User: The target is an HPt domain-containing protein from Telmatospirillum: MSDKDSVEAAPSVEIDGERHFLVDQERLAILSEALGESKLTELTLTARQSILESAGELRANWQTGDVHAAGRSAHRLVGVAANFGWPALAAVARVIERACHDGTDGRQHAPQFEEILAASLAALSISPAG
The starting minibinder is: MSKSLLERLEEAKEKSRSAEYFGLEKAAKIIQEALKENGVSKEDAKEAADFLVDFHGLTKPAAEKFVELAL

Structure prediction before any mutation:
């Protein structure tokens, strides 16, 4: 029973009472059909780097308390994550972006953001061999 | 005579406001069709990447890589 579940069980997390996959396999399959697997792998490496860079910007904006800049960084995280198949990361970034629209920098969500970011990037491992 | 890559992307954006989802897989097809029909200049590719930043919310590096790989 448990070994069979690992074949079809996609990792997910709960954000504000809703479950989100760490990786959207259906979206990645659609992109793979459009680009090819090799090109999708290259693209995902670049998307991963953009995620890490935007996360760094978000952390810096939390240190300065710059609400507008935090909102822009969260917005970029939403766009890259949603489009490249990280729905849980997109969801937590959306929570942060909404907080910024409401006038805070969203730093209260930092522990959840960091947890989901690490889990999301780990779940979509791109480099099976060196 | 033929539409530019940016014009094709803008048309897909306008259609998405009514009934049709416009994700990156559709953008890739549009880029590939433009390449087949007209070729895609360096300037076309840059405009397409800027479009993806603006409409899809990508970072500039991700948008540029996407366009490069879609060609």
């Amino acid at each position: 029973m448990s070994d069979k579940d690992s074949v079809e069980a996609a990792p997910s997390v709960e954000i504000d009472g809703e479950r989100h996959f760490l990786v959207d396999q259906e979206r990645l399959a659609i992109l793979s059909e459009a680009l090819g697997e090799s090109k999708l792998t290259e693209l995902t490496l670049t998307a991963r780097q953009s995620i890490l860079e935007s996360a760094g910007e978000l952390r810096a904006n939390w240190q300065t308390g710059d609400v507008h800049a935090a909102g822009r960084s969260a917005h970029r995280l939403v766009g890259v994550a949603a489009n490249f198949g990280w729905p849980a990361l997109a969801a937590v970034a959306r929570v942060i972006e909404r907080a910024c629209h409401d006038g805070t920098d969203g730093r209260q969500h930092a522990p959840q953001f960091e947890e989901i970011l690490a889990a999301s990037l780990a779940a979509l491992s791109i480099s099976p061999a060196g | 005579m033929s539409k530019s890559l940016l014009e094709r992307l803008e048309e897909a954006k306008e259609k998405s406001r009514s009934a049709e989802y416009f994700g990156l897989e559709k953008a890739a097809k549009i880029i590939q069709e433009a390449l087949k029909e007209n070729g895609v200049s360096k300037e076309d590719a840059k405009e397409a990447a800027d479009f993806l930043v603006d409409f899809h919310g990508l970072t500039k590096p991700a948008a540029e890589k996407f366009v490069e790989l879609a060609l």
How does it sit?

Model: It lies across the target's helices. The binder's L24, L58 and A62 gather around target F84, while its K65, F66 and L69, on helix 4, cover target L43. Binder Y21, Q32, H56 and T59 add hydrogen bonds. All structures and binding changes here come from computational prediction, with nothing measured in a lab.

User: The first mutation is P to K at position 61, where the binder's proline grazes target T46 and S50. Does that compromise predicted binding?

Model: No, it's an improvement, and this variant becomes the incumbent, the best design so far. The lysine packs against target T46. Removing a proline may also suit helix 4.

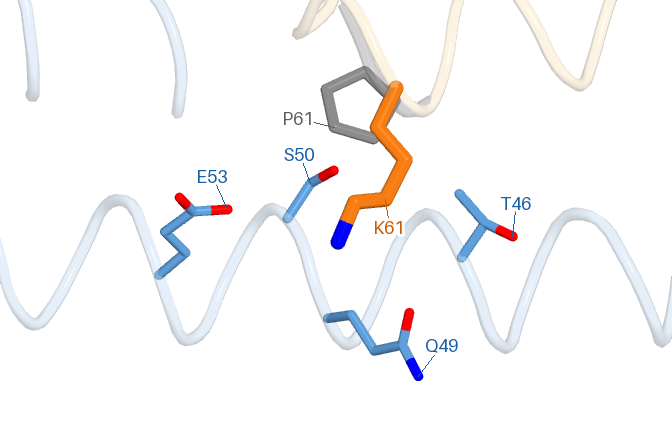
P to K at position 61 beside target T46, Q49, S50 and E53, with the old side chain gray, the new one orange and the target's residues blue. Throughout, dashed lines are the polar contacts of just the one model drawn; the description keeps to bonds found in a majority of the models.

User: Next come E to V at position 25, G to L at position 57 and A to N at position 62. E25 has a salt bridge to target R27, G57 skims the target near G79, and A62 touches target F84. Affinity-enhancing or affinity-reducing?

Model: Expected to be strongly reducing, with no reliable pose. Losing the salt bridge or putting a polar amide against F84 could each contribute.

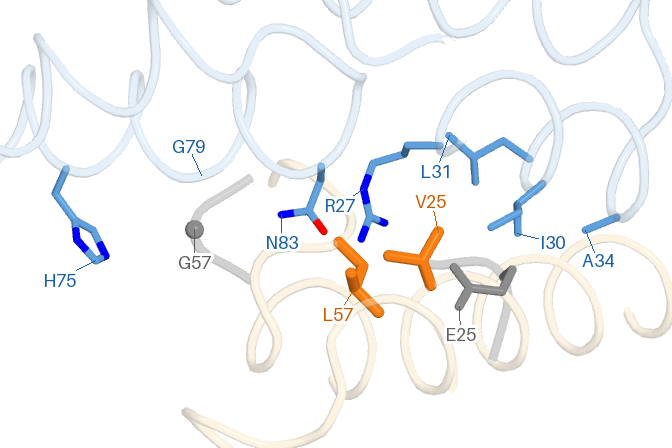
The mutations at 25 and 57, overlaid on the earlier pose, near target R27, I30, H75 and G79.

User: Take L to F at position 24, A to G at position 28 and F to Y at position 66. The old residues touch target N83 and F84, brush L35, and rest on L43, respectively. Would the grip tighten or loosen?

Model: Loosen greatly, in the prediction, leaving no convincing placement. All three alter nonpolar contacts, so the cause can't be singled out.

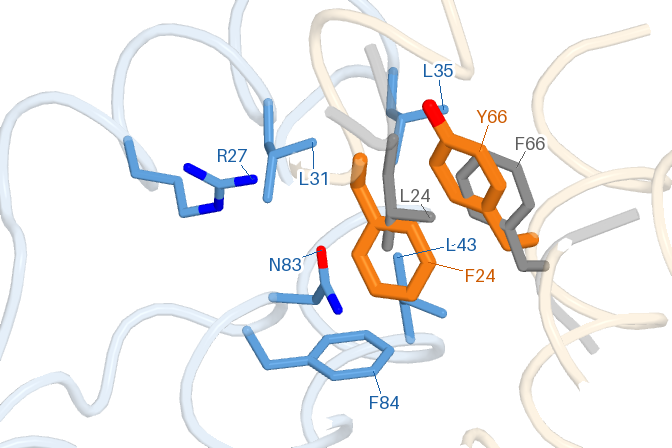
The mutations at 24 and 66 with target L35, L43, N83 and F84.

User: Do K to E at position 60 and A to I at position 62 compromise binding? K60 has no lasting target contact, and A62 meets target F84.

Model: Yes, they are predicted to. I62 reaches target A47, S50, V80 and F84, but binder T59 loses its hydrogen bond to S50 and binder L58 leaves F84. Isoleucine may crowd its neighbours, though the charge reversal at 60 could also matter.

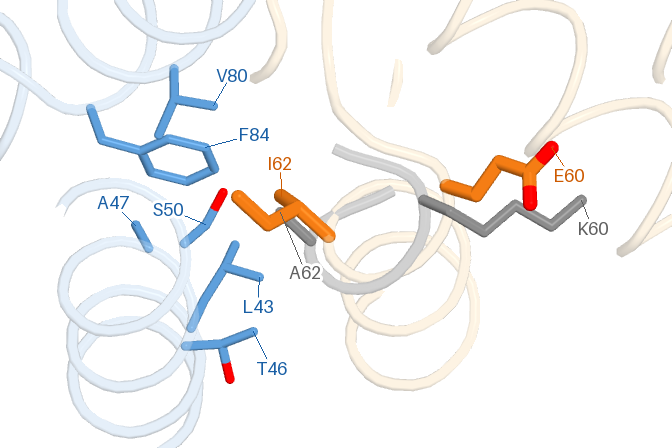
The mutations at 60 and 62 with target A47, S50, V80 and F84.

User: What is expected of E to F at position 25, L to S at position 58 and L to V at position 69? The old residues engage target R27 and I30, then N83 and F84, then K39, E42 and L43.

Model: A large drop in predicted affinity, and no dependable pose. Giving up both a salt bridge and the leucine against F84 is a plausible cause.

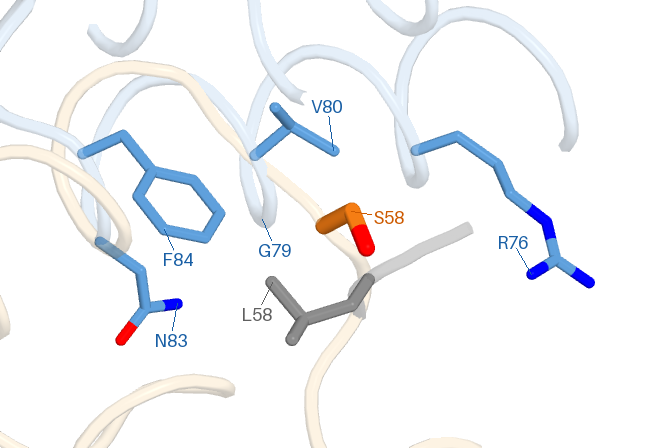
L to S at position 58, overlaid on the earlier pose, near target V80, N83 and F84.

User: Would H to Q at position 56 with L to P at position 58 tighten or loosen the grip? H56's backbone hydrogen-bonds to target N83, and L58 lies on N83 and F84.

Model: The modelled grip loosens sharply, and the binder finds no settled position. Proline may distort the loop at N83, but the glutamine isn't cleared.

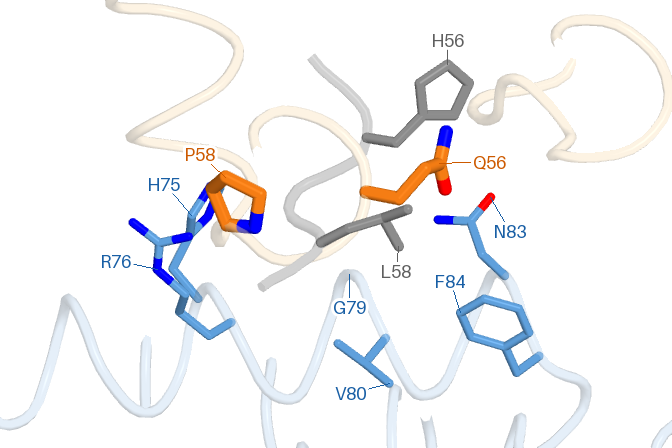
The mutations at 56 and 58, overlaid on the earlier pose, near target G79, N83 and F84.

User: Binder A70 only brushes target L35. Does A to G at position 70 compromise binding?

Model: Yes, severely, by prediction, with no trustworthy pose. So faint a contact hardly explains that; glycine may destabilize the end of helix 4.

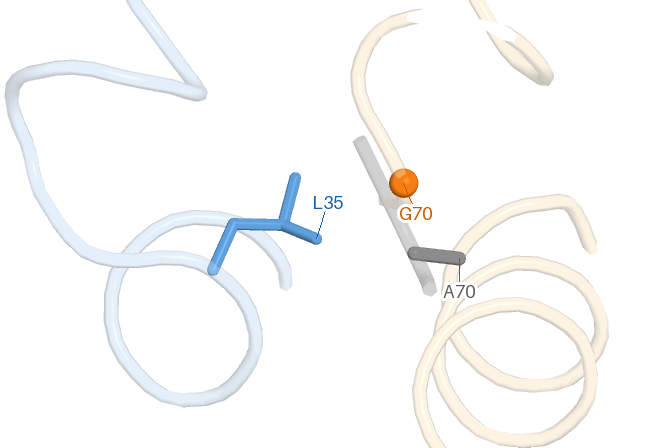
A to G at position 70 beside target L35.

User: Is L to S at position 24 enhancing or reducing? The leucine packs against target N83 and F84.

Model: Expected to be heavily reducing, and the pose becomes uncertain. This mutation comes alone, which suggests that a small polar side chain can't replace leucine's hydrophobic cover of F84.

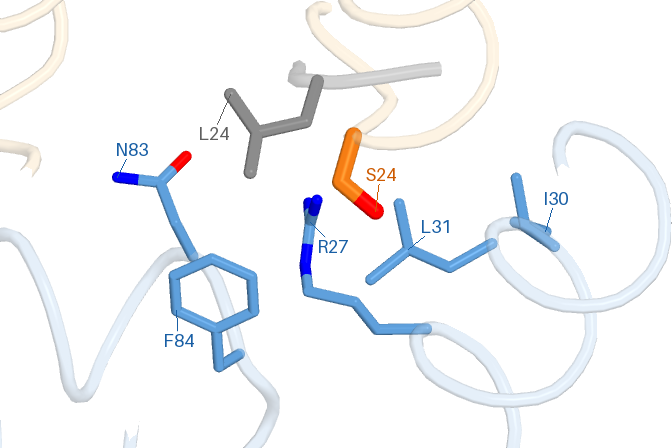
L to S at position 24, overlaid on the earlier pose, near target L31, N83 and F84.

User: Would K to H at position 60 and K to I at position 61 tighten or loosen the grip? Of the two, only K61 holds a target contact, with T46.

Model: Neither, likely, so the incumbent stays. H60 makes no stable contact, and I61 grazes target T46, S50 and E53. Lysine seems dispensable at 61, so its predicted benefit may have come from removing proline.

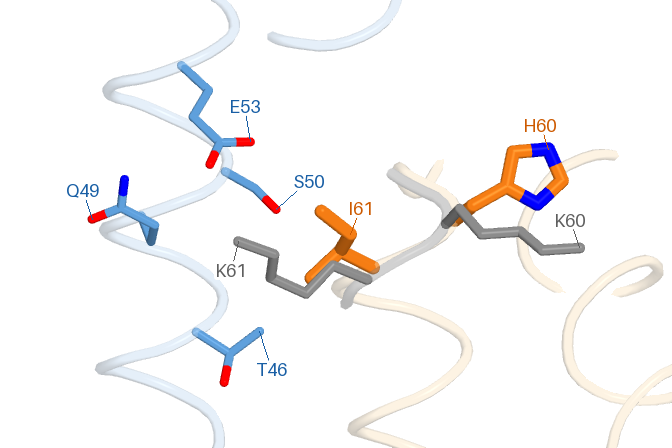
The mutations at 60 and 61 with target T46, Q49, S50 and E53.

User: Does G to P at position 23, a loop residue with no regular target contact, compromise binding?

Model: No, it roughly matches the incumbent in the prediction and isn't kept. Proline just reaches target R27, and the loop apparently tolerates it.

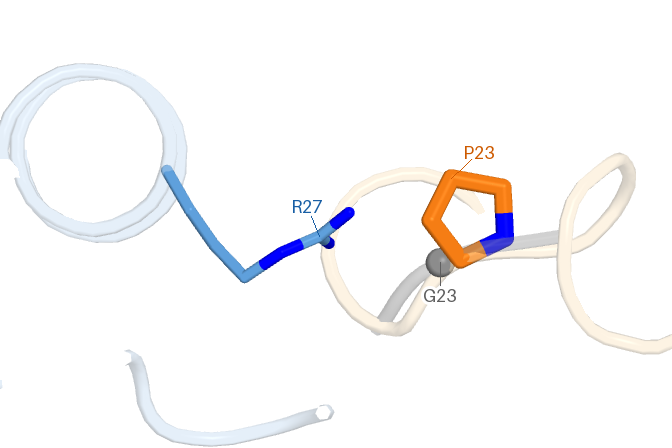
G to P at position 23 beside target R27.

User: Is A to V at position 62, where alanine sits against target F84, enhancing or reducing?

Model: Expected to be enhancing, and it becomes the incumbent. Valine contacts target T46, V80 and F84, and binder K65 gains target E42. Binder T59 stops packing on S50 but keeps the hydrogen bond that the isoleucine variant loses. Valine seems to fill this largely hydrophobic space without overfilling it.

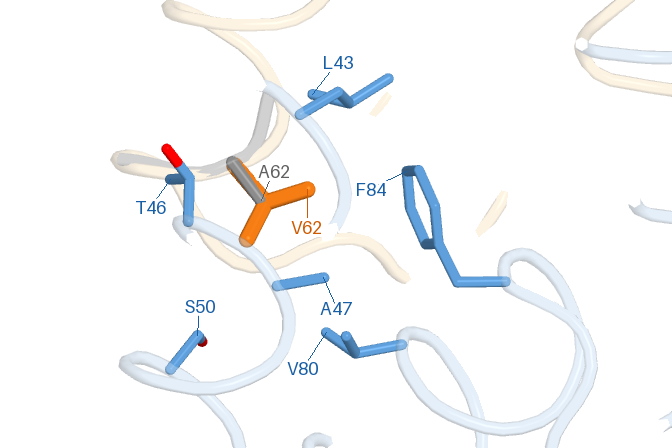
A to V at position 62 among target T46, A47, V80 and F84.

User: Now L to Y at position 58 and V to T at position 62. L58 touches target N83, and V62 touches target T46, V80 and F84. Tighter or looser?

Model: Predicted to be far looser, without a credible pose. Threonine has valine's shape but brings a hydroxyl into a greasy spot, and tyrosine may be too large for the loop. Either could be responsible.

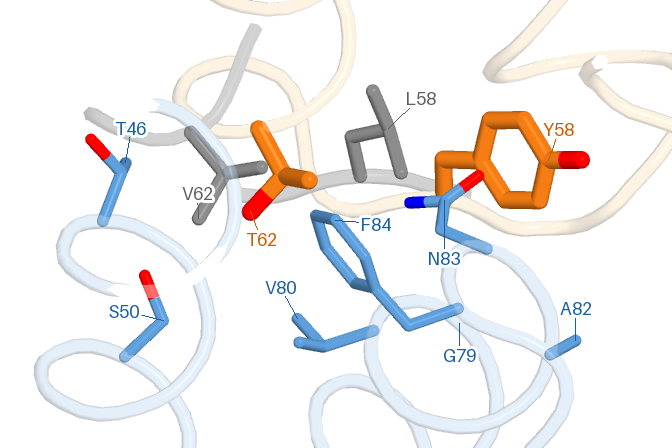
The mutations at 58 and 62 with target T46, V80, N83 and F84.

User: Binder T59 hydrogen-bonds to target S50 and leans on R76 and V80. Does T to L at position 59 compromise binding?

Model: Yes, the predicted loss is large. Leucine retains only the R76 contact. It has no hydroxyl to offer S50, which probably accounts for much of the cost.

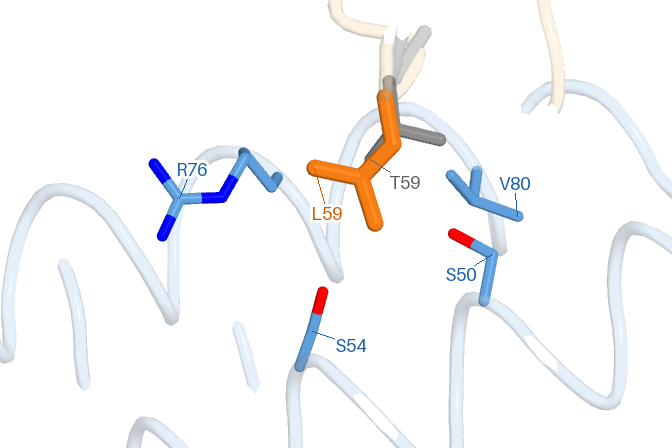
T to L at position 59 near target S50, S54, R76 and V80.

User: What about F to Y at position 66 by itself? The ring lies against target L35 and L43.

Model: Expected to reduce affinity. Tyrosine keeps L43 but loses L35, and binder Q32 loses its hydrogen bond to the backbone of target A34. The added hydroxyl probably fits poorly among these leucines.

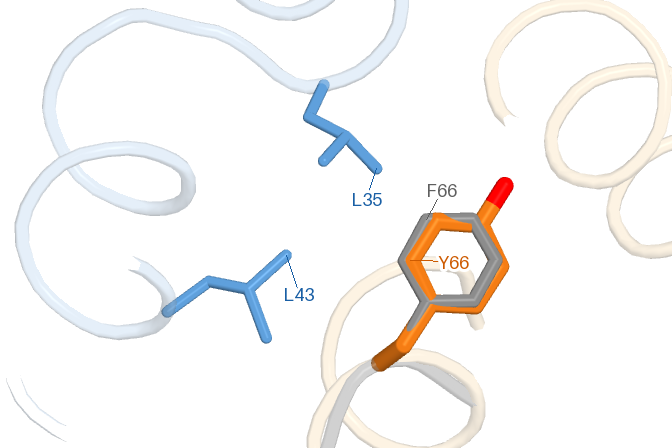
F to Y at position 66 beside target L35 and L43.

User: Would E to K at position 20 and A to V at position 49 tighten or loosen the grip? Neither binder residue has a persistent target contact.

Model: Tighten it, as modelled, and both join the incumbent. The new residues make no steady contact either, and binder K65 stops packing on target E42, so the contacts don't explain the gain.

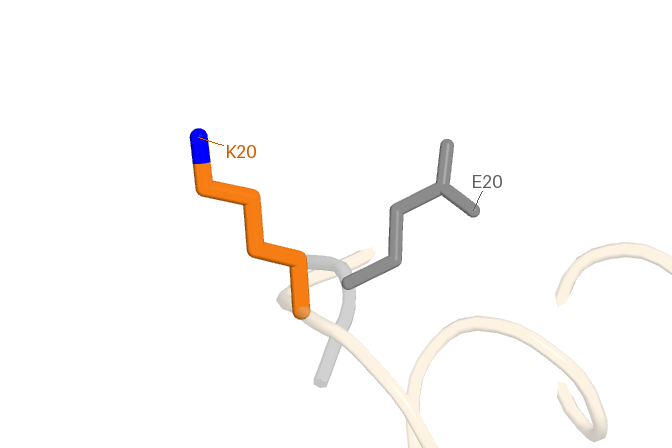
E to K at position 20, with no target residue near enough to draw.

User: Consider A to P at position 19, G to Q at position 57 and L to V at position 69. A19 has no firm contact, G57 skims target R76, G79 and V80, and L69 covers target K39, E42 and L43. Is binding compromised?

Model: No, it's a predicted improvement, and all three carry forward. Q57 hydrogen-bonds to target H75's side chain and backbone, and packs on H75 and G79. V69 rests on target L35 and K39, keeping the backbone hydrogen bond to K39, while binder K65 regains target E42. P19 makes no steady contact. Glutamine's new bonds are an appealing explanation, but no mutation is isolated.

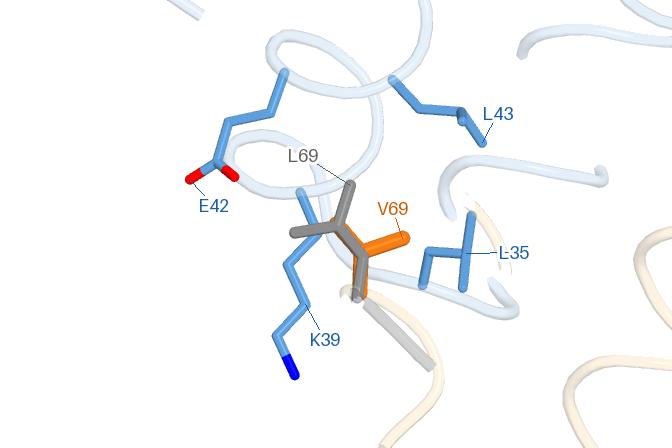
L to V at position 69 near target L35, K39, E42 and L43.

User: Is V to F at position 69, where valine touches target L35 and K39, enhancing or reducing?

Model: Expected to be reducing. Phenylalanine spreads over target K39, E42 and L43, but binder K65 loses its packing on E42 and T46. The ring may displace that lysine.

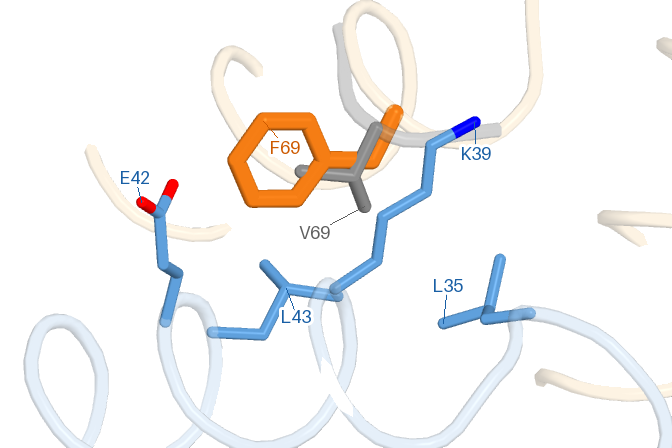
V to F at position 69 near target L35, K39, E42 and L43.

User: Take A to P at position 28, Q to H at position 32 and L to F at position 58. A28 brushes target A34 and L35, Q32 bonds to A34's backbone, and L58 touches target N83. Tighter or looser?

Model: Much looser, in the prediction. P28 packs on A34 and L35, and F58 on N83 and F84, but H32 loses the hydrogen bond and binder L24 slips off F84. Those losses, or a proline within helix 2, may outweigh the added packing.

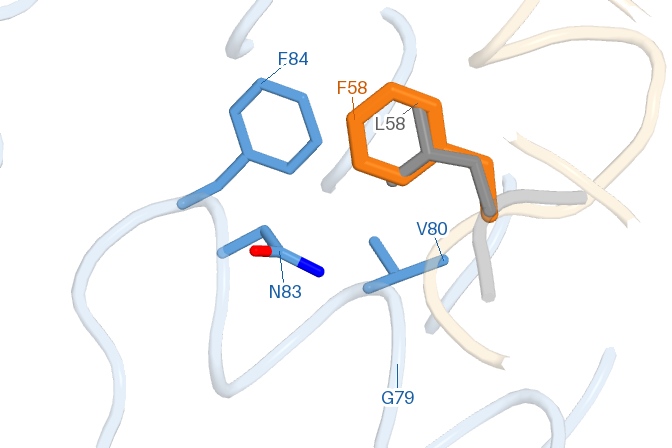
L to F at position 58 near target G79, V80, N83 and F84.

User: Do T to F at position 59 and F to W at position 66 compromise binding? T59 bonds to target S50 and touches R76, while F66 rests on target L43.

Model: Yes, the prediction is far worse and yields no clear pose. As with leucine, position 59 loses its hydroxyl, and tryptophan may be too bulky at 66.

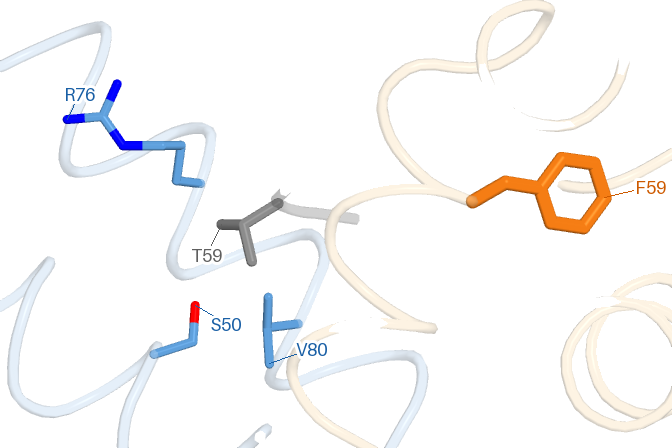
T to F at position 59, overlaid on the earlier pose, near target S50, R76 and V80.

User: Which design is best overall?

Model: The incumbent carrying P19, K20, V49, Q57, K61, V62 and V69: MSKSLLERLEEAKEKSRSPKYFGLEKAAKIIQEALKENGVSKEDAKEAVDFLVDFHQLTKKVAEKFVEVAL
It is predicted to bind far better than the start, with a confidently modelled interface. There, binder K61 and K65 form salt bridges with target E53 and E42, although binder E68 sits near the like-charged E42.

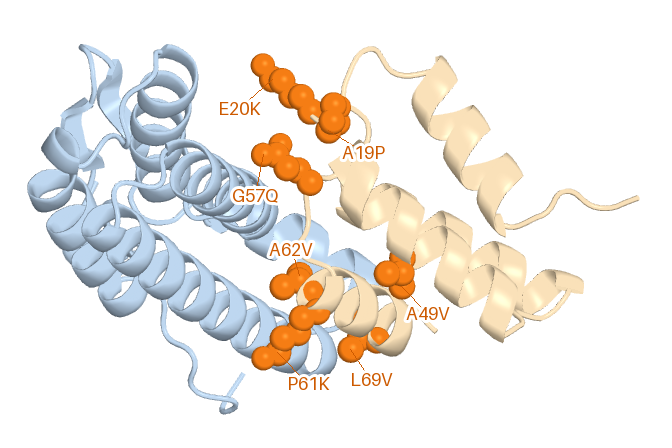
The whole final complex, target pale blue and binder pale orange, with side chains that differ from the start as orange spheres.

User: So what does this target want from a binder?

Model: The predictions favor closely fitted hydrophobic side chains on two patches. Around target N83 and F84, that means leucine at binder positions 24 and 58 and valine at 62. Around target L35 and L43, it means phenylalanine at 66 and a modest aliphatic residue such as valine at 69.

They also favor polar partners around those patches: threonine at 59 for target S50, and, on less direct evidence, glutamine at 32 for A34's backbone and at 57 for H75. Binder positions 23 and 61 look more tolerant.

They disfavor hydroxyls at 24 and 66, a hydrophobic replacement at 59, a ring at 69 and glycine at 70. Every variant that replaces E25 or L58, or puts a polar residue at 62, also fares poorly in the predictions, though always alongside other mutations.